The site on this dihydroneopterin aldolase from Acidocella sp. posed a problem of mixed chemistry. A binder had to cover an acidic loop studded with prolines and a neighbouring strand surface bearing arginines, while compensating any polar groups it cut off from water.

Target sequence: MLKYEASLVLRGLVVSASIGVHDFERENRQRLLIDVELTLANPLRPQRDDISEVLDYRFLHTEIQKLLSAGHYELQETLTHDIARFCLSRPEVTRVSIHTRKPDIYPDVESIGYNLTVEK

Starting 71-residue minibinder: GEKERDERIAAMAIRKLRAAVALGKEHGLTGPNSFAANLAREFQAYHSKLKDPELKKKVLSVLQELLEEAQ

A model of the two together, with the target as the first chain:
Amino acid sequence: MLKYEASLVLRGLVVSASIGVHDFERENRQRLLIDVELTLANPLRPQRDDISEVLDYRFLHTEIQKLLSAGHYELQETLTHDIARFCLSRPEVTRVSIHTRKPDIYPDVESIGYNLTVEK
Amino acid sequence: GEKERDERIAAMAIRKLRAAVALGKEHGLTGPNSFAANLAREFQAYHSKLKDPELKKKVLSVLQELLEEAQ
């Protein structure tokens, strides 16, 4: 008897973000890297080979951009939780795992960020 | 070794700063208080931790060039 697990993965999204607690961060934008993994409620083969049979991944890119364009985030944690809340509002999603990170803080650190996993 | 570690850190810092400069230009966010300009000044302070005199000189030169480009 086969058991299936499936996820939709966005890896390495580079965005221009207004984020951070310092004054120059409020007046500017910086790179932010985002990974999202959505665990799917239905891991089975689609009955028809048609986009209507699956969760369309394009909402992730669109909604993340909407969040970032709506204003300034002080904290990575707040943005990350807002992304998680939006993802979990989808009935197709049972768990979300998100990693956000600032790559342009220290010359000797690849990035500094936040990991969040939320399950319904 | 220490020399190879310093060379990797210097290369990473320069790559980050070039990306920050490009992003600033893309959004029309240039000038002395731009993100890239602030990053360049912070990275200039870091160069004092490098041990190799030739590497320090080269890194500082690149950082100054990129700071000017950011402004």

All the complexes here were modelled and all the outcomes predicted, with nothing measured. Each variant was built on the incumbent, the best design up to that point, and compared with it.

The first variant combined A20N, H27L, L29E and E42R. Binder H27 had hydrogen-bonded to target S16, binder L29 had rested on target N28 and R29, and the other two had no stable contacts. Predicted affinity rose, making this the incumbent. Binder L27 and E29 only grazed the target, but N20 hydrogen-bonded to target D104, and R42 reached target F24 and the backbone of D104 and I105. A cation plausibly suited that acidic loop, though no mutation was tested alone.

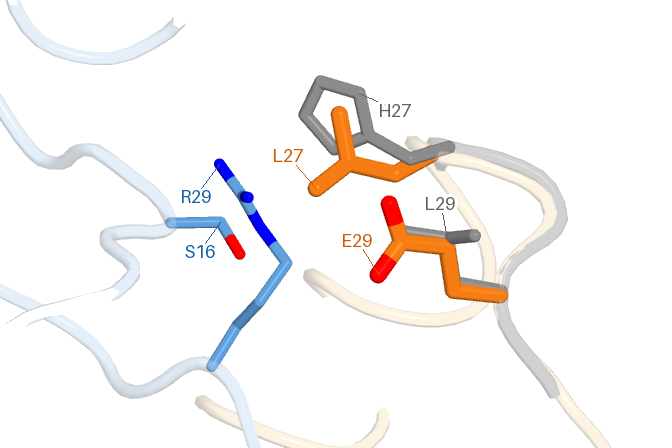
L29E and H27L near target S16 and R29, with the old binder overlaid on the new pose (old side chains gray, new orange, target blue). In every panel, a dashed line is a polar contact in that particular model; a bond that most other predictions lack is treated as absent in the text.

K16S shortened a first-helix lysine that hydrogen-bonded to the backbone of target P103, Y106 and V109. The variant underperformed badly in silico and could not be placed reliably. The lysine's ammonium group probably anchored the loop through carbonyls that serine could not reach.

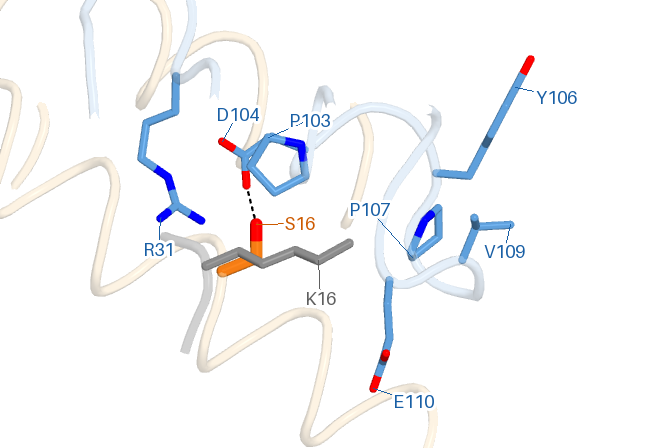
K16S beside target P103, Y106 and V109.

M12I, R15Y, K16E and F35Y came together. Besides that lysine, they replaced M12, which lay on target D108 and E110, R15, which salt-bridged target E110, and F35, which touched target R29. The modelled interaction got much weaker, with no trustworthy pose. A carboxylate facing carbonyls was the likeliest of several possible causes.

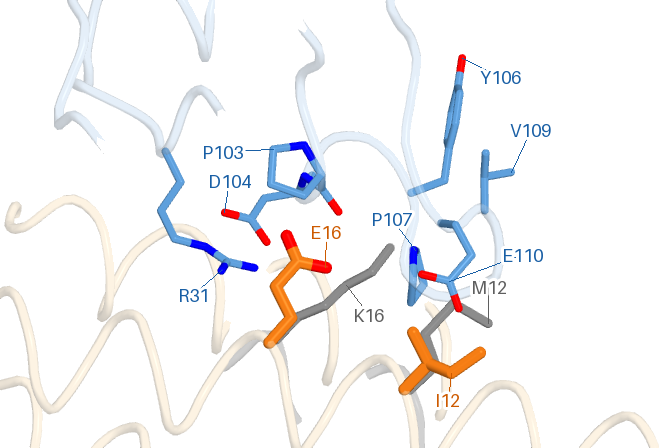
K16E and M12I, overlaid on the earlier pose, near target P103, Y106 and E110.

K16V put a branched hydrocarbon in place of the same loop-bonding lysine. It was a far poorer predicted binder, again without a dependable pose. Valine offered neither reach, charge nor a side-chain hydrogen-bond donor.

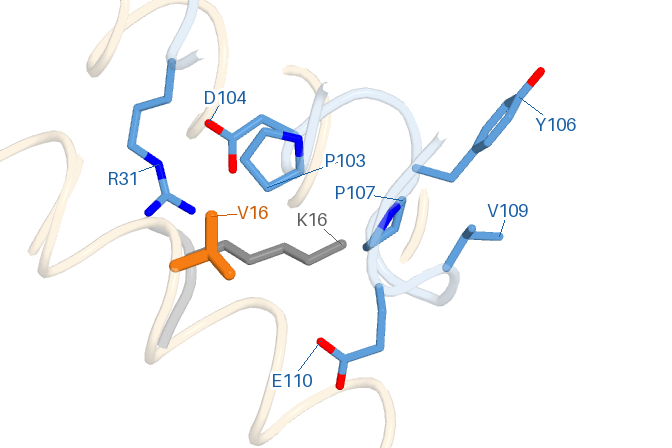
K16V, overlaid on the earlier pose, beside target P103, Y106 and V109.

The next variant carried A13R, K16M, E29F and N38D. Alongside the lysine, it changed the peripheral E29, A13 against target P107, and N38, which hydrogen-bonded to target N28. Predicted affinity fell steeply, and the pose was uncertain. Methionine kept much of lysine's length without its charge, but the other mutations could also have been responsible.

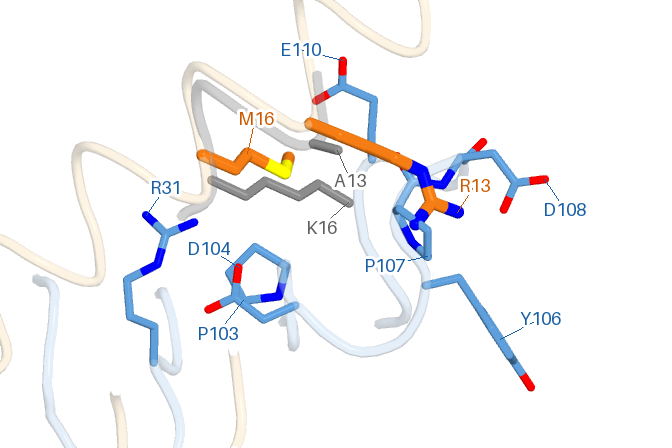
K16M and A13R, overlaid on the earlier pose, near target P103, P107 and D108.

L39K replaced a second-helix leucine lying against target D104. This was expected to reduce affinity, even though the lysine hydrogen-bonded to D104's backbone. Perhaps stripping water from a charge there cost more than the bond repaid.

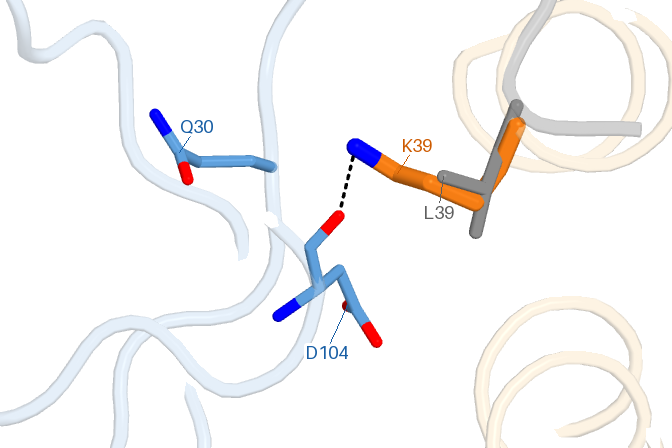
L39K beside target Q30 and D104.

R15Y and N20E altered the binder's salt bridge to target E110 and its hydrogen bond to target D104. The pair underperformed heavily in silico, yielding no credible pose. Both mutations made the binder more negative opposite acidic residues, which probably hurt.

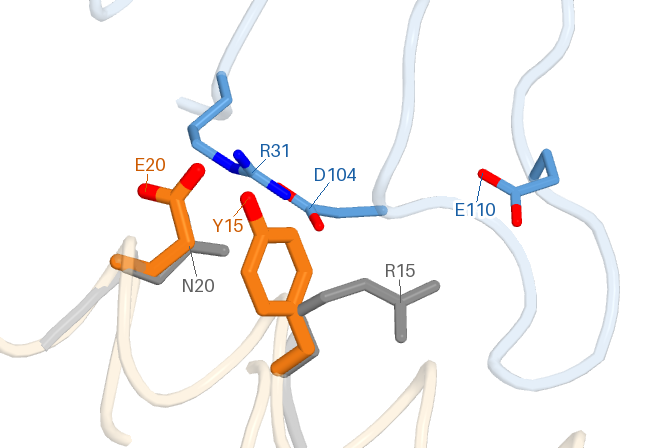
N20E and R15Y, overlaid on the earlier pose, near target R31, D104 and E110.

I9Y and M12V changed two binder residues resting on target D108, with M12 also reaching target E110. The modelled interaction weakened. Binder Y9 kept its contact, whereas V12 merely brushed target P107, suggesting that valine was too short.

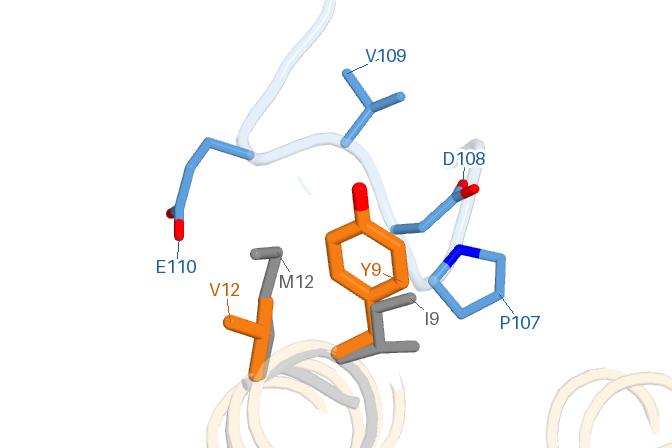
M12V and I9Y along target P107, D108 and E110.

I9L, M12Q, E29P and R42L revisited those two positions, the peripheral E29, and the arginine bonded to the backbone of target D104 and I105. Predicted affinity dropped sharply, and no reliable pose emerged. Losing the arginine's hydrogen bonds may have contributed.

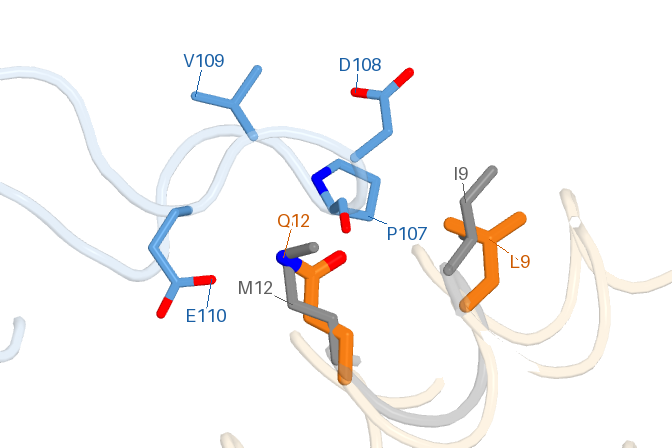
M12Q and I9L near target P107, D108 and E110.

S34L enlarged a binder loop residue that only skimmed target N28. The result was a poorer predicted binder. Leucine made the same marginal contact, so the contacts did not explain the decline.

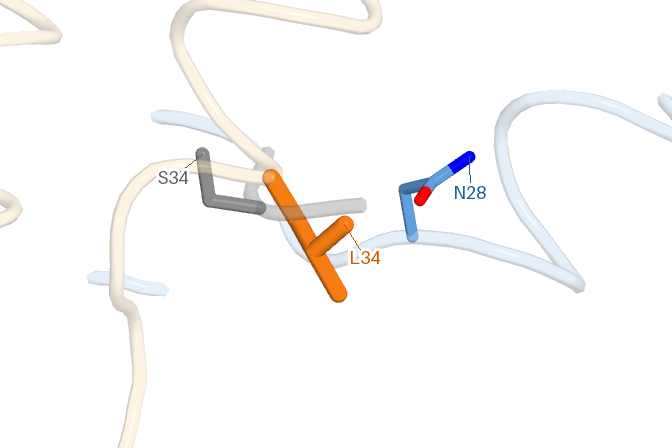
S34L next to target N28.

L23F and L39W introduced aromatics where binder leucines had touched target R31 and D104, respectively. This variant outperformed the incumbent in silico and replaced it. Binder F23 spread over target V14, V15, S16 and R31, while W39 covered target D104, Y106 and P107. The larger rings probably filled space the leucines had left, though their separate contributions were unknown.

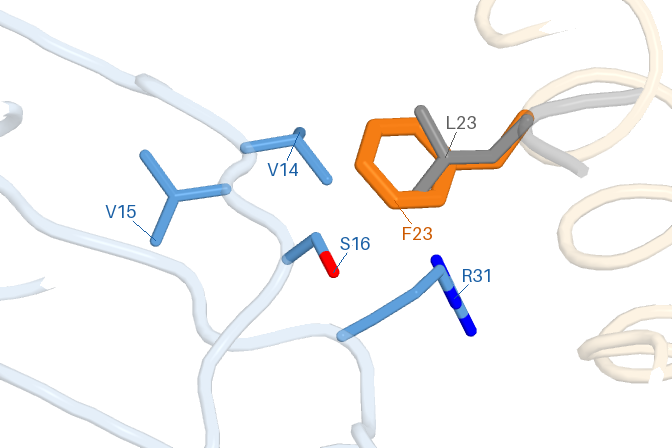
L23F against target V14, V15, S16 and R31.

I9A, K16L, N20H and Y46E followed. Binder I9 and Y46 had touched target P107, K16 had held the loop backbone, and N20 had hydrogen-bonded to target R31 and D104. The modelled interaction became far weaker, with no convincing placement. Losing the lysine could have sufficed, judging by its single mutants.

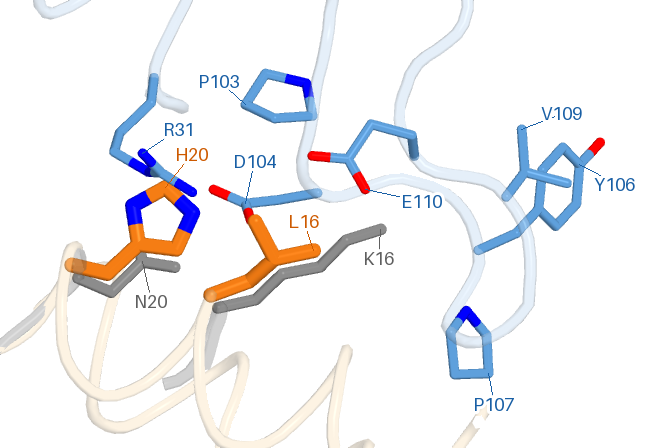
K16L and N20H, overlaid on the earlier pose, near target R31, P103 and D104.

K16R, F35L, R42M and Y46H changed both loop-bonding cations, the phenylalanine over target S16 and R29 to R31, and the tyrosine on target P107. Together they were expected to reduce affinity greatly. Binder R16 retained most of the backbone bonds, but M42 lost its own and L35 lost target R31, so the damage may have been shared.

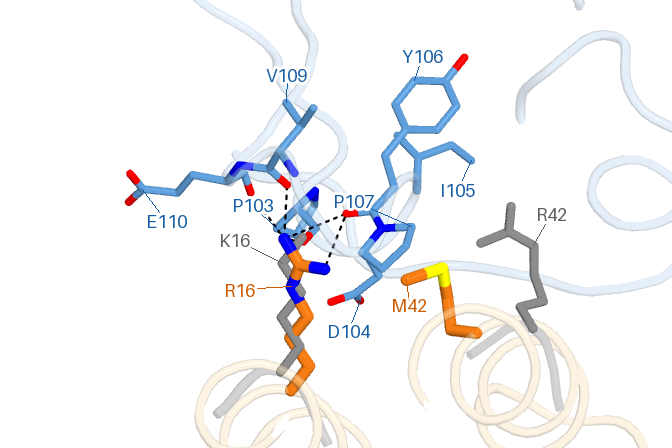
K16R and R42M beside target P103, D104, I105 and Y106.

F35E and F43Q removed that same phenylalanine and another that lay on target P107. Predicted affinity fell. Binder E35 sat close to target D104, and Q43 hardly reached the proline, pointing to charge repulsion and lost packing.

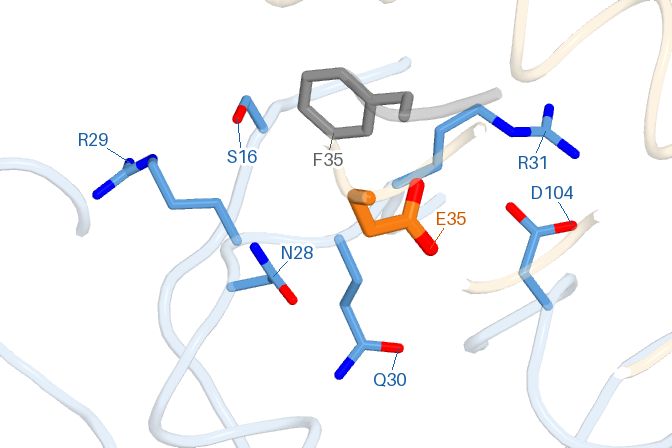
F35E near target N28, Q30 and D104.

I9L, now alone, swapped the isoleucine on target P107 and D108 for its isomer. It underperformed in silico. Leucine touched both residues too, leaving no clear explanation in the contacts.

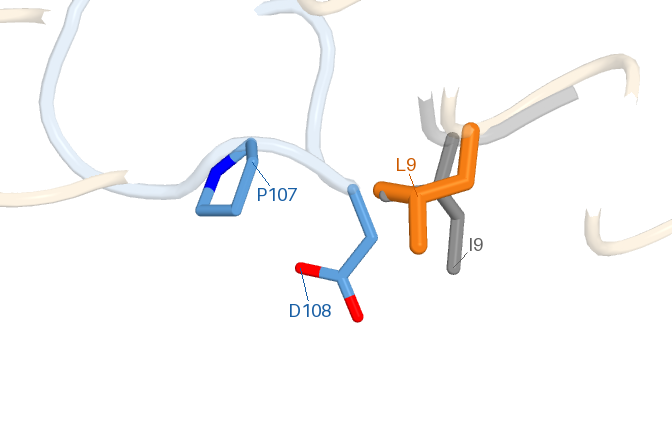
I9L beside target P107 and D108.

I9V, F23E, L27I and W39L altered that isoleucine, the leucine grazing target S16, and the aromatics covering the target's strand surface and loop. This was a much poorer predicted binder. Binder E23 salt-bridged target R31 but lost target V15 and S16, and L39 kept only target D104. The ion pair apparently could not make up for the lost packing.

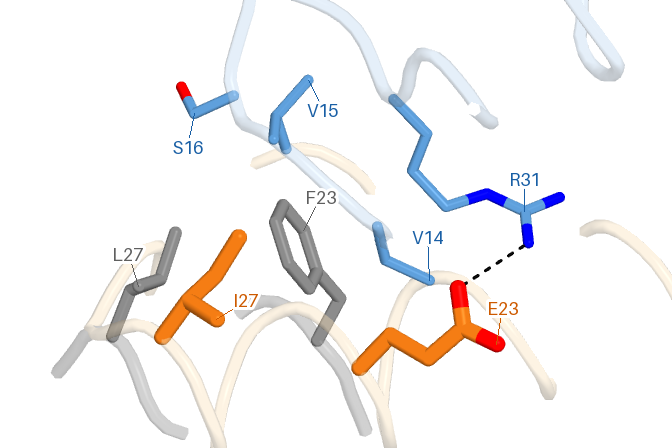
F23E and L27I near target V14, V15, S16 and R31.

K16R and A19S paired a conservative change at the loop-bonding lysine with one at an alanine just brushing target R31. Predicted affinity fell a long way. Arginine bonded to the same backbone groups, but its packing shifted from target P103 and E110 to D104, and several other binder contacts disappeared. Its bulk may have disturbed the fit, although A19S could not be excluded.

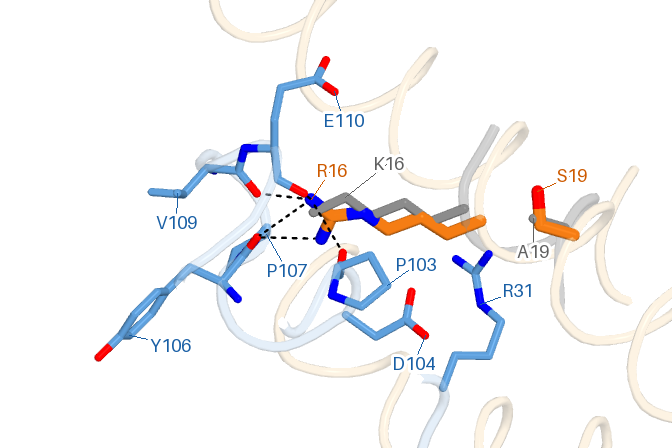
K16R and A19S near target R31, P103, D104 and E110.

F43Y added a hydroxyl to the binder ring on target P107. The modelled interaction got stronger, and the variant became the incumbent. Tyrosine kept the proline contact and hydrogen-bonded to the backbone of target D104, which presumably outweighed the loss of binder N20's hydrogen bonds.

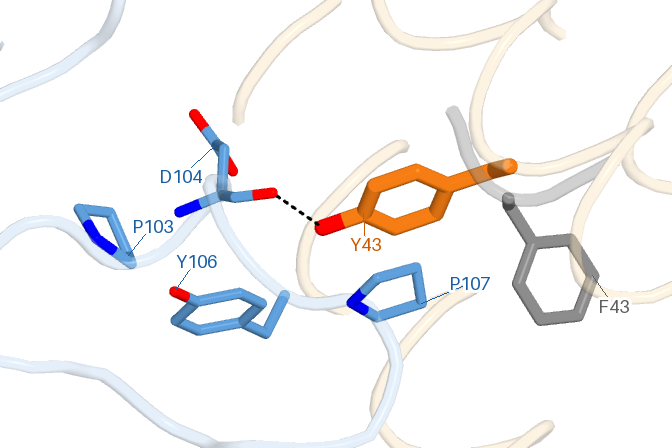
F43Y beside target D104 and P107.

L27N made the binder leucine at the edge of target S16 polar. The change was expected to reduce affinity. Asparagine found no lasting contact, and binder N38 lost target F24. Asparagine's low helix propensity may also have mattered.

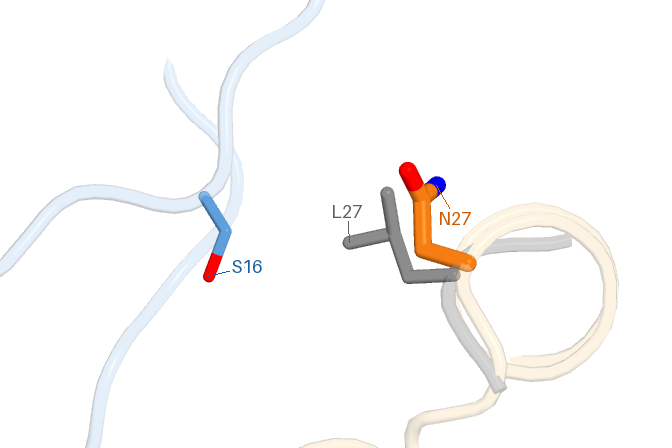
L27N near target S16.

The best design overall was therefore the F43Y variant, which also carried A20N, L23F, H27L, L29E, L39W and E42R. It was a far better predicted binder than the starting design, with a confidently modelled interface.

Final sequence: GEKERDERIAAMAIRKLRANVAFGKELGETGPNSFAANWARRYQAYHSKLKDPELKKKVLSVLQELLEEAQ

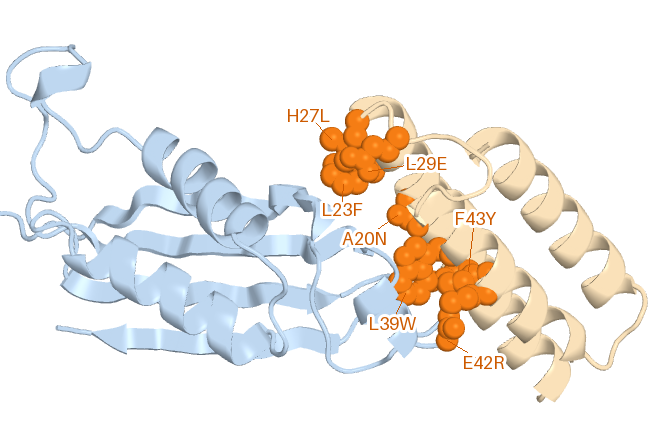
The final complex, with the target pale blue, the binder pale orange and side chains differing from the start as orange spheres.

Above all, the predictions favored lysine at binder position 16, donating hydrogen bonds to the backbone of target P103, Y106, V109 and E110. Every variant without it fared far worse, including those with arginine, though only serine and valine were tested alone. Around it they favored Y43, which combined packing on target P107 with a backbone hydrogen bond to D104. The pairing of F23 on the target's strand surface with W39 against target F24, Q30, D104 and I105 supplied broad aromatic cover.

Single mutations also supported keeping binder I9, L27 and S34. The evidence for binder M12, R15, N20, F35, N38, R42 and Y46 was less direct, since they changed only in combinations. The models disfavored added carboxylates facing the target's acidic loop, lysine at binder position 39, and trading aromatic packing for smaller or charged side chains, even when that gained a salt bridge.